# Designing a minibinder for rice Os04g0377200

The target is the Os04g0377200 protein from Oryza (rice), or possibly one domain of it.

Target sequence: MADYEVAAHMLGECERRVVEAEICLQAKIDALQMEYDLLAKEVPKKEKEEVRLEKIIVEAGARFKAILVGINMLQRRNEEFLVDSQRYMDEVEPNLKSAITVVEVL

Its binding site is a long helical surface mixing nonpolar and charged side chains. The binder has 84 residues in three helices, with helix 2 lying along the site.

Starting binder: SKKEKKWKKFAKKLAKKQKKEAKKKVKEAGEDDEDMLEIIDKLAEIAELNVAAQAMLLDIKGVSDDEIKAKGIKTAKEILSLVL

Modelled complex:
């Protein structure tokens, strides 16, 4: 029982850290979008180097978005794992307690 | 608890190893900017907690230590591979 509660607390902490990572990644995506927008406005006649820099910014943003999708999938897998583990504990613990009670009454 | 100490220690060591490997891989690809290194650090923290909790729950279910470790290694690698 206490060990299950420790594990559930760790998964809760893990979920909090996932949310923090999602917020961090979104902030980085937003900052890259802002940088791209500023670069596009500052140079109306685009030079080859500035076009290359814009491409690098767009690719970095796409990569962060892909990581964010992966983190969201991890969060859903963790939620399913906790639910499955709770179901297991609910089924095993009551049956074991009931068996012990019958023995003690006899 | 002894279970808690054992699996926290395992998870910490594993996450540290996978963090180093992920940083090495992004450096070799030329993708080791400050933002990416920060993300790797956060993923390592997530991996440590995930592996520790998974190990505790599997241990409660009676899964062998060797199988728990194998699943933990797979889990940590999956999480840190998100940066690849």
């Amino acid at each position: 029982m206490a060990d299950y509660e420790v594990a559930a607390h760790m998964l809760g902490e893990c979920e909090r850290r996932v949310v923090e990572a999602e917020i961090c990644l979104q902030a980085k995506i937003d900052a890259l979008q802002m940088e791209y927008d500023l670069l596009a406005k500052e140079v109306p006649k685009k030079e080859k180097e500035e076009v290359r820099l814009e491409k690098i910014i767009v690719e970095a943003g796409a990569r962060f978005k892909a990581i964010l999708v992966g983190i969201n999938m991890l969060q859903r897998r963790n939620e399913e794992f906790l639910v499955d583990s709770q179901r297991y504990m609910d089924e095993v613990e009551p049956n074991l307690k009931s068996a012990i009670t019958v023995v003690e009454v006899l | 608890s002894k279970k808690e100490k054992k699996w926290k220690k395992f998870a910490k060591k594993l996450a540290k190893k996978q963090k180093k490997e992920a940083k090495k891989k992004v450096k070799e690809a030329g993708e080791d900017d400050e933002d990416m290194l920060e993300i790797i650090d956060k993923l390592a923290e997530i991996a440590e907690l995930n592996v520790a909790a998974q190990a505790m729950l599997l241990d409660i279910k009676g899964v062998s230590d060797d199988e728990i470790k194998a699943k933990g290694i797979k889990t940590a690698k999956e999480i840190l591979s998100l940066v690849l």

All structures and outcomes here are unverified predictions from a model, not measurements. Every mutation is in the binder, and each mutant is compared with the parent sequence, the best design up to that point.

## Mutant 1

Does N50G+A53Y give better affinity than the parent sequence?

Result: No, far poorer predicted affinity. In helix 2, Asn50 touches target Cys14 and hydrogen-bonds to target Asn78, while Ala53 sits against target Met10 and Leu11. The mutant cannot be placed reliably. Glycine gives up that hydrogen bond, and tyrosine may be too large for alanine's space.

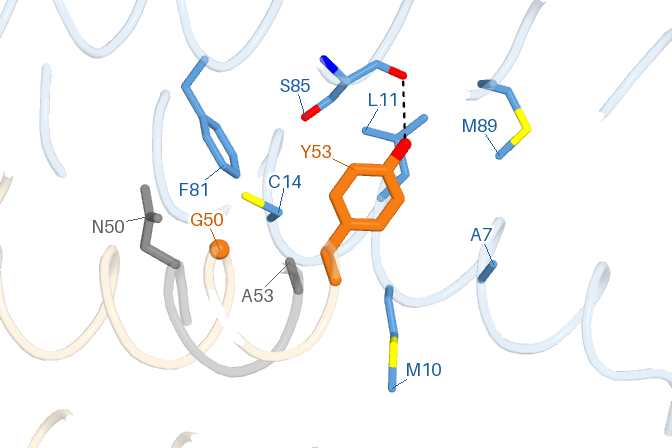
A53Y and N50G near target Met10, Leu11 and Cys14, with old side chains gray, new ones orange and target residues blue. These views use one predicted model apiece and draw its polar contacts as dashes; the text goes by what most predictions agree on, which may be fewer bonds.

## Mutant 2

What is the expected affinity change for E31L+L84Q?

Result: An increase, making this the parent sequence. Loop residue 31 trades a salt bridge with target Arg63 for a nonpolar contact, plausibly along the arginine's hydrocarbon stem. Residue 84 has no lasting target contact either way, and binder Ile60 leaves target Met89. Neither mutation can be credited alone.

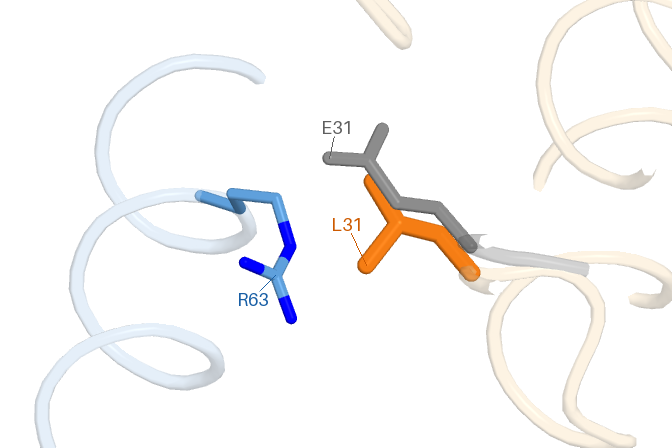
E31L beside target Arg63.

## Mutant 3

Is it true that A53N+L82N would leave binding unaffected?

Result: No, predicted binding drops sharply, and the binder's position becomes uncertain. Ala53 rests on target Met10 and Leu11, and Leu82 in helix 3 covers target Gly70. Asparagine probably finds few hydrogen-bond partners in such nonpolar surroundings.

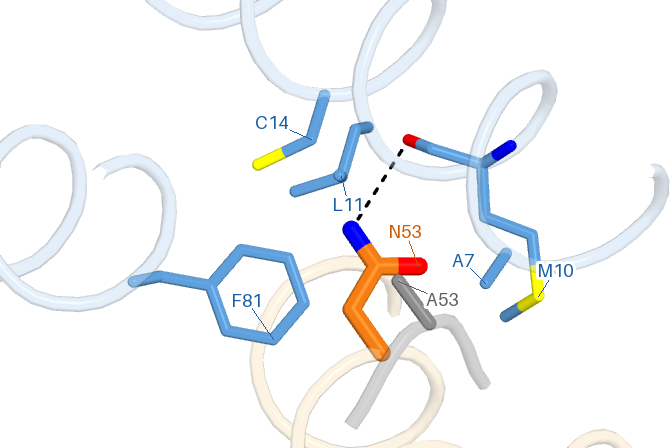
A53N near target Met10 and Leu11.

## Mutant 4

Does L31F+E45W+L58Q improve on the parent's affinity?

Result: No, modelled affinity is much poorer, with no dependable bound arrangement. In the parent, Leu31 touches target Arg63, Glu45 forms a salt bridge with target Arg17, and Leu58 meets target Phe81. The new rings may fit badly, or glutamine may make a poor neighbor for that phenylalanine.

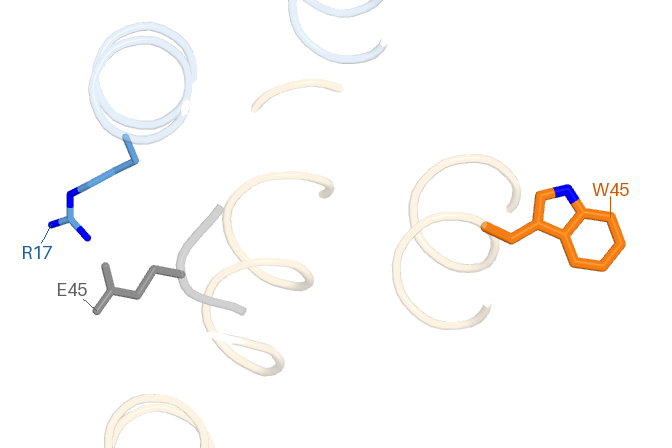
E45W beside target Arg17, with the mutant overlaid on the parent's pose.

## Mutant 5

How is affinity expected to change with K42M+E45L?

Result: It increases, and both mutations are carried forward. In helix 2, Met42 keeps lysine's contacts with target Ala21 and Cys24, an uncharged patch that likely suits it better. Leu45 lies against target Arg17 in place of the salt bridge. Elsewhere, binder Lys61 gains contact with target Ser85, while the binder loses a salt bridge to target Asp3 and a contact with target Phe64.

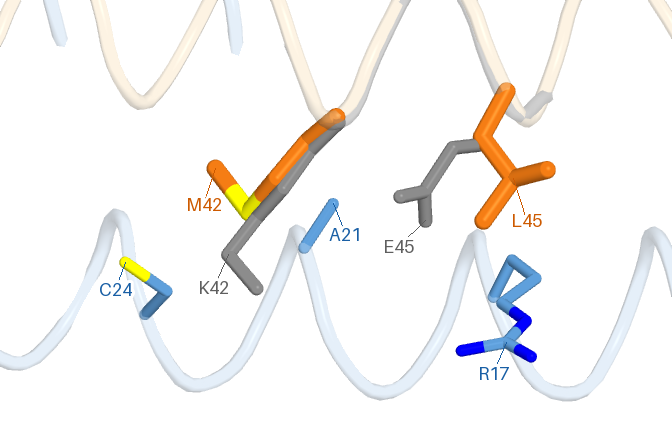
K42M and E45L with target Arg17, Ala21 and Cys24.

## Mutant 6

Would M36R+N50V leave binding as it is?

Result: No, computed binding falls steeply, and no trustworthy complex emerges. Met36 only grazes target Arg63, Phe64 and Ile67, but arginine would bring positive charge to these nonpolar and like-charged neighbors. Valine at 50 cannot keep asparagine's hydrogen bond to target Asn78. Either could be responsible.

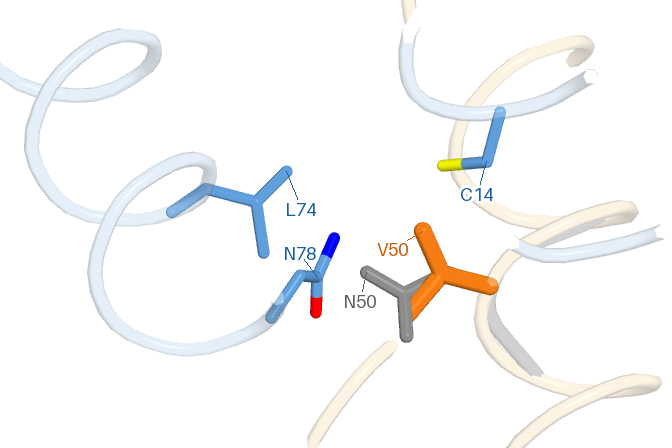
N50V near target Cys14, Leu74 and Asn78, with the mutant overlaid on the parent's pose.

## Mutant 7

Does I39L+I46L give better affinity than the parent sequence?

Result: No, far poorer predicted affinity, with the placement left unresolved. In helix 2, Ile39 nestles among target Leu25, Lys28, Phe64 and Ile67, and Ile46 meets target Arg17 and Val18. Leucine is equally large but branches farther from the backbone, suggesting that shape matters at one or both positions.

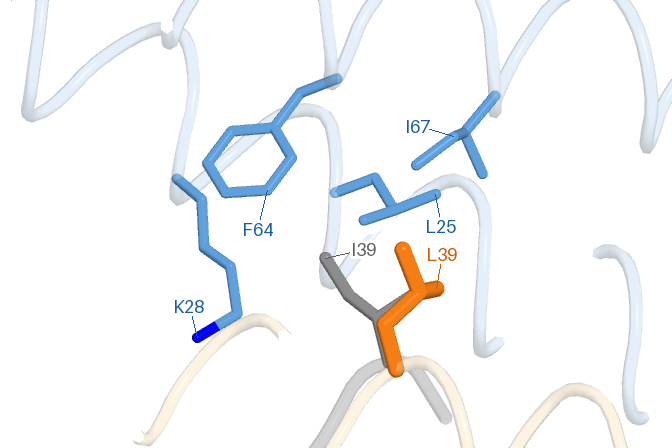
I39L among target Leu25, Lys28, Phe64 and Ile67.

## Mutant 8

What is the expected affinity change for K8I+L31V?

Result: A decrease. Residue 8 in helix 1 still touches target Met10, and residue 31 still touches target Arg63. Binder Leu58 and Lys61 lose contact with target Phe81 and Ser85, respectively, but other contacts form, so the cause is unclear.

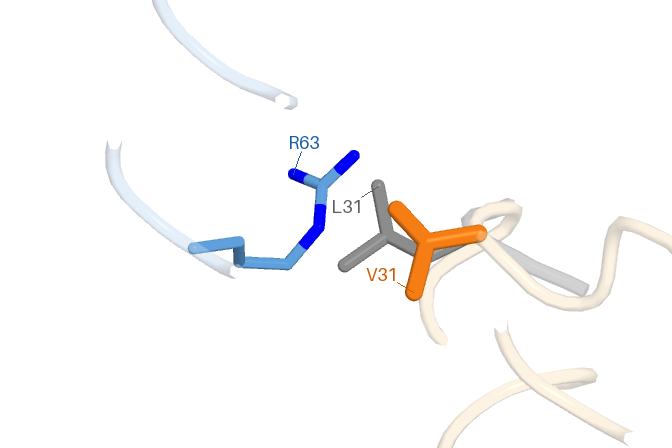
L31V beside target Arg63.

## Mutant 9

Is it true that M42V+L57F would leave binding unaffected?

Result: No, predicted binding drops greatly. The shorter Val42 keeps target Ala21 but no longer reaches Cys24. Phe57 retains leucine's contacts with target Tyr4, Ala7, Phe81 and Ser85 and adds Ala8 and Leu11. However, binder Gln54 and Leu58 leave target Phe81, and binder Lys61 leaves target Ser85, as if the ring wedges this end of helix 2 away.

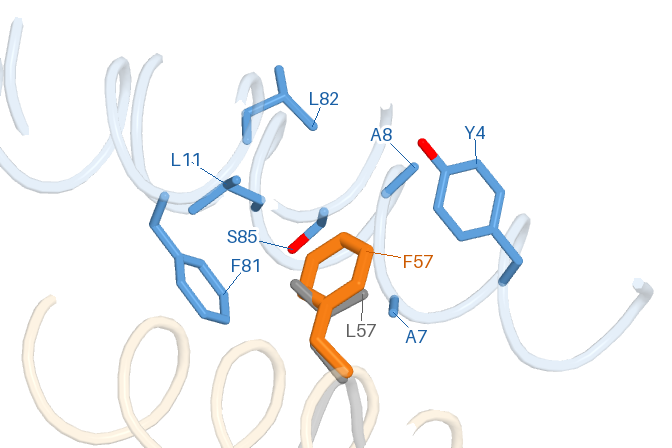
L57F among target Tyr4, Ala7, Leu11, Phe81 and Ser85.

## Mutant 10

Does I39V+L45E+K71L improve on the parent's affinity?

Result: No, modelled affinity is poorer. The smaller Val39 keeps target Leu25, Lys28 and Ile67 but loses Phe64. Glu45 restores the salt bridge to target Arg17, which does not secure a gain, perhaps because exposed charges are already well satisfied by water. Residue 71 in helix 3 has no persistent target contact in either form.

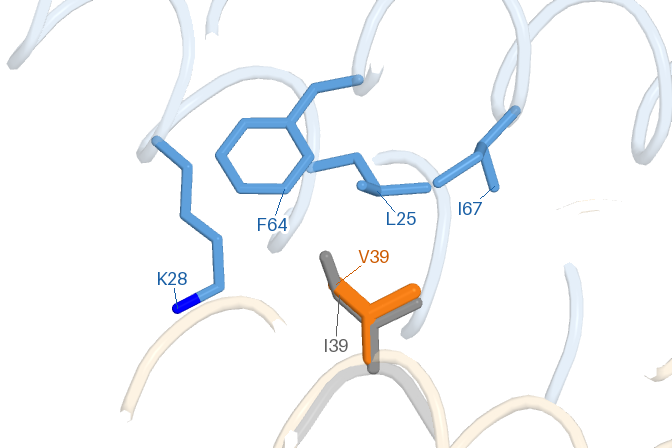
I39V with target Leu25, Lys28, Phe64 and Ile67.

## Mutant 11

How is affinity expected to change with S1Y+K3N?

Result: It decreases greatly. At the binder's N-terminus, Tyr1 leans on target Asp3 without serine's hydrogen bond, and Asn3 loses lysine's contact with that same aspartate. The acidic group probably benefits from a hydrogen-bond donor and nearby positive charge.

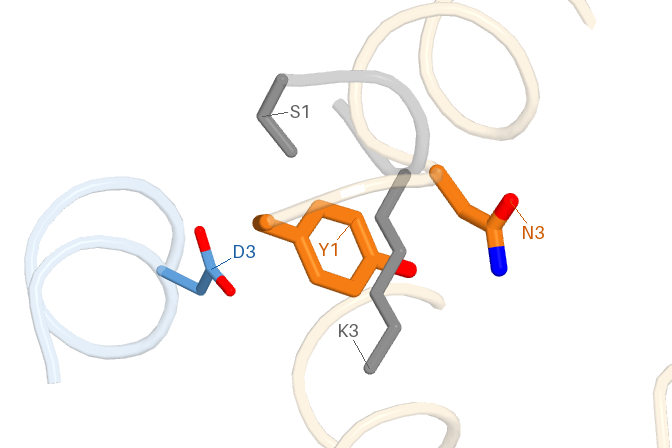
S1Y and K3N near target Asp3, with the parent overlaid on the mutant's pose.

## Mutant 12

Would A11G+I39V+K71L leave binding as it is?

Result: No, predicted binding rises, and this becomes the parent sequence. Val39 now keeps all of isoleucine's partners, including target Phe64, which binder Met36 also regains. Residues 11 and 71 make no sustained target contact. Mutant 10 shares I39V+K71L, so the difference lies in keeping Leu45, adding Gly11 in helix 1, or both.

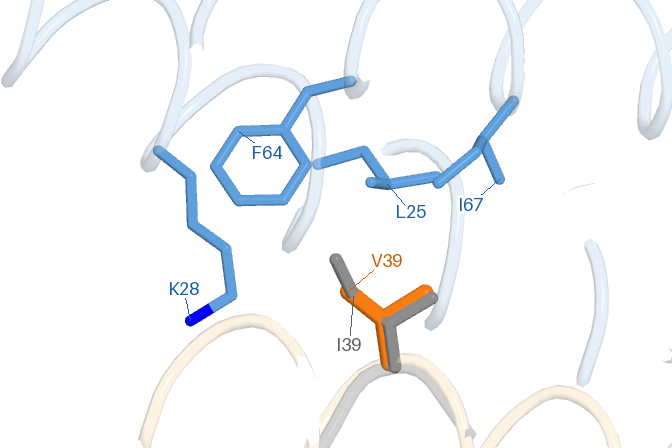
I39V among target Leu25, Lys28, Phe64 and Ile67.

## Mutant 13

Does L49M+M56F give better affinity than the parent sequence?

Result: No, far poorer computed affinity. In helix 2, Met49 keeps target Glu13 and Cys14 and adds Met10 and Arg17. Phe56 keeps target Val6, Ala7 and Met10 and adds Asp3. Despite further gains nearby, binder Ser1 loses its hydrogen bond to target Asp3, and binder Ala52 leaves target Met10. The new side chains may crowd a surface that already fits.

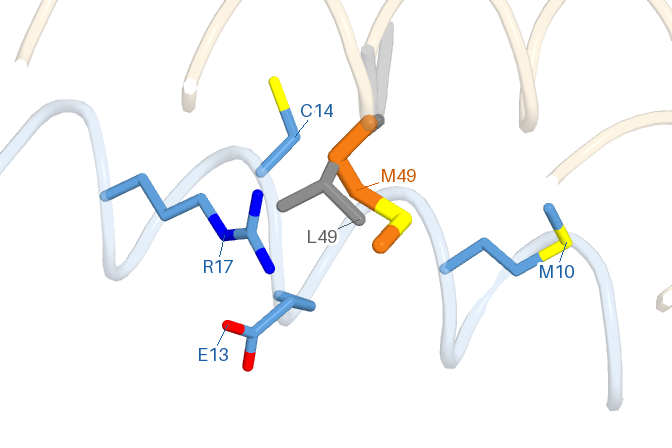
L49M near target Met10, Glu13, Cys14 and Arg17.

## Mutant 14

What is the expected affinity change for M36F+I46M+K61S?

Result: A large decrease, with no reliable binding geometry. In the parent, Met36 meets target Phe64 and Ile67, Ile46 meets target Arg17 and Val18, and Lys61 touches target Tyr88 and hydrogen-bonds to target Ser85. The first two mutations reshape nonpolar contacts, while serine is probably too short to replace lysine.

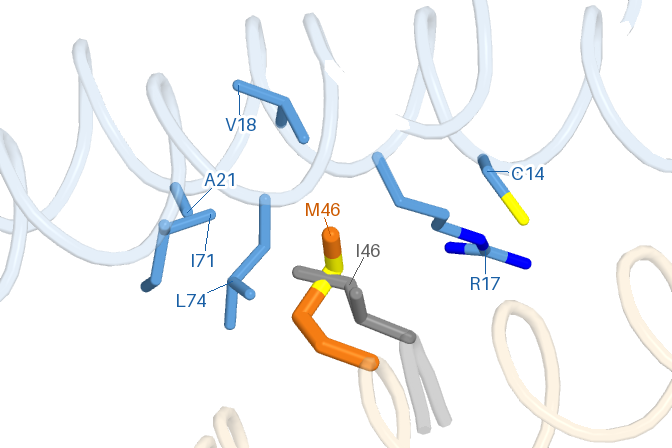
I46M near target Arg17, Val18 and Ile71.

## Mutant 15

Is it true that L31E+M42V+L57F would leave binding unaffected?

Result: No, predicted binding drops sharply. Glu31 recovers its salt bridge with target Arg63, but Val42 again misses target Cys24. Phe57 again extends to target Ala8 and Leu11, while binder Lys61 loses its close contact with target Ser85. Echoing mutant 9, this suggests that M42V, L57F or both fit poorly.

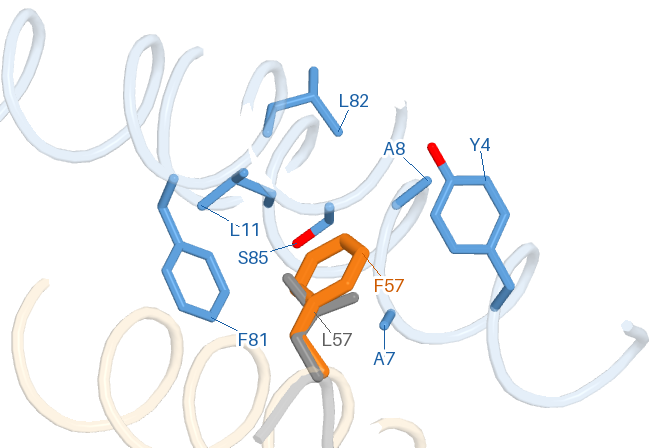
L57F among target Tyr4, Ala7, Ala8, Leu11, Phe81 and Ser85.

## Mutant 16

Does S1G+D35N+L45I improve on the parent's affinity?

Result: No, modelled affinity is poorer. Gly1 loses serine's hydrogen bond to target Asp3, and binder Glu4 comes close to that like charge. Asn35 still touches target Lys28 and Phe64 but exchanges the salt bridge with Lys28 for a hydrogen bond. Ile45 stays against target Arg17, so the weakened polar contacts seem the likelier cause.

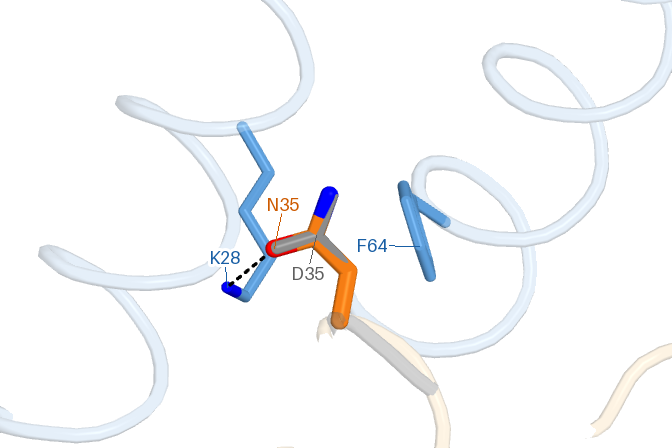
D35N beside target Lys28 and Phe64.

## Mutant 17

How is affinity expected to change with M42K+N50F+L82A?

Result: It decreases greatly. Lys42 keeps target Ala21 and Cys24 and adds a salt bridge to Glu20. Phe50 touches target Leu11, Cys14 and Asn78 but cannot supply asparagine's hydrogen bond. Ala82 keeps target Ile67 and loses Gly70. Binder Ala53 also shifts from target Met10 to Ala7, hinting that helix 2 is displaced.

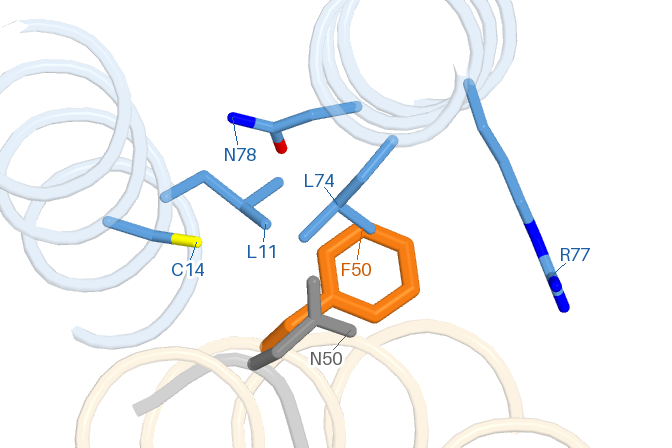
N50F near target Leu11, Cys14 and Asn78.

## Mutant 18

Would L31K+E38S leave binding as it is?

Result: No, computed binding falls steeply. Lys31 still touches target Arg63 but brings a like charge beside it. In helix 2, Ser38 only brushes target Lys28, where glutamate formed a salt bridge. Both mutations probably worsen the charge match at this positive end of the site.

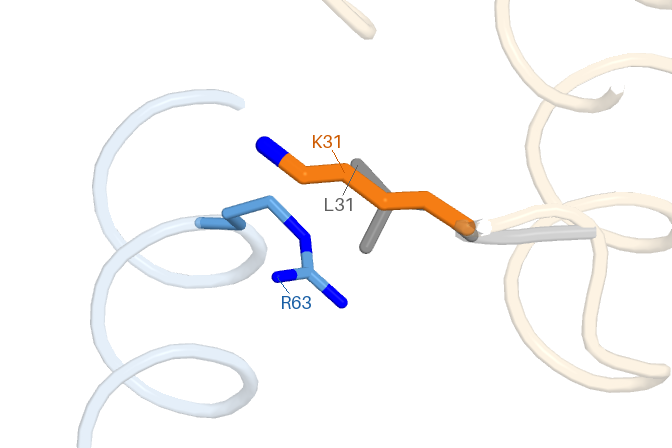
L31K beside target Arg63.

## Mutant 19

Does K3P+N50R give better affinity than the parent sequence?

Result: No, far poorer predicted affinity. Residue 3 only skims target Asp3 either way, though proline removes a positive charge. Arg50 reaches target Phe81 instead of Cys14 and Asn78, and binder Leu82 leaves target Ile67. Every substitution at 50 accompanies a large predicted loss, suggesting that asparagine's size and hydrogen bond matter, although none is tested alone.

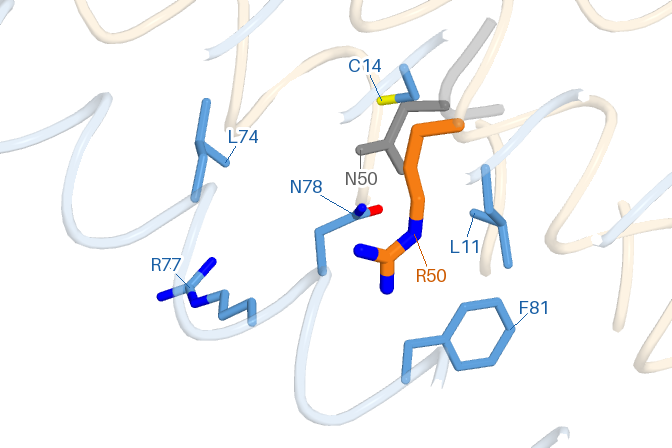
N50R near target Cys14, Asn78 and Phe81.

## What the target wants

The best design is mutant 12, which carries A11G+E31L+I39V+K42M+E45L+K71L+L84Q. Its interface is modelled confidently, and it is predicted to bind far better than the starting binder.

Final binder: SKKEKKWKKFGKKLAKKQKKEAKKKVKEAGLDDEDMLEVIDMLALIAELNVAAQAMLLDIKGVSDDEIKALGIKTAKEILSLVQ

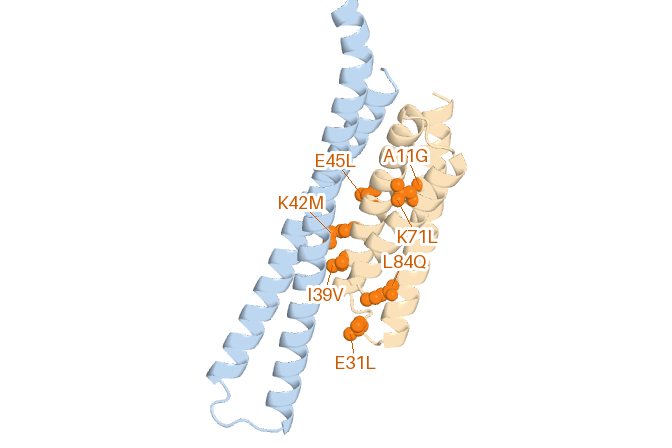
The final complex, with the target pale blue, the binder pale orange and side chains that differ from the start as orange spheres.

Since mutations always come in groups, preferences at single positions are inferences. The predictions favor a closely fitted, mostly nonpolar face on binder helix 2: Met36, valine or isoleucine at 39, Met42, Ile46, Leu49, a small Ala53, Met56 and Leu57. Leu82 extends that face from helix 3. Opposite target Arg63 and Arg17, the preferred designs carry leucine at binder positions 31 and 45 rather than glutamate.

The predictions also favor keeping specific polar partners: binder Asn50 for target Asn78, binder Ser1 for target Asp3, binder Asp35 and Glu38 for target Lys28, and binder Lys61 for target Ser85. They argue against aromatic bulk at binder positions 50, 53, 56 and 57, shortening residue 42, polar replacements at 53 and 82, and positive charge near target Arg63. Extra contacts alone do not bring better predicted binding.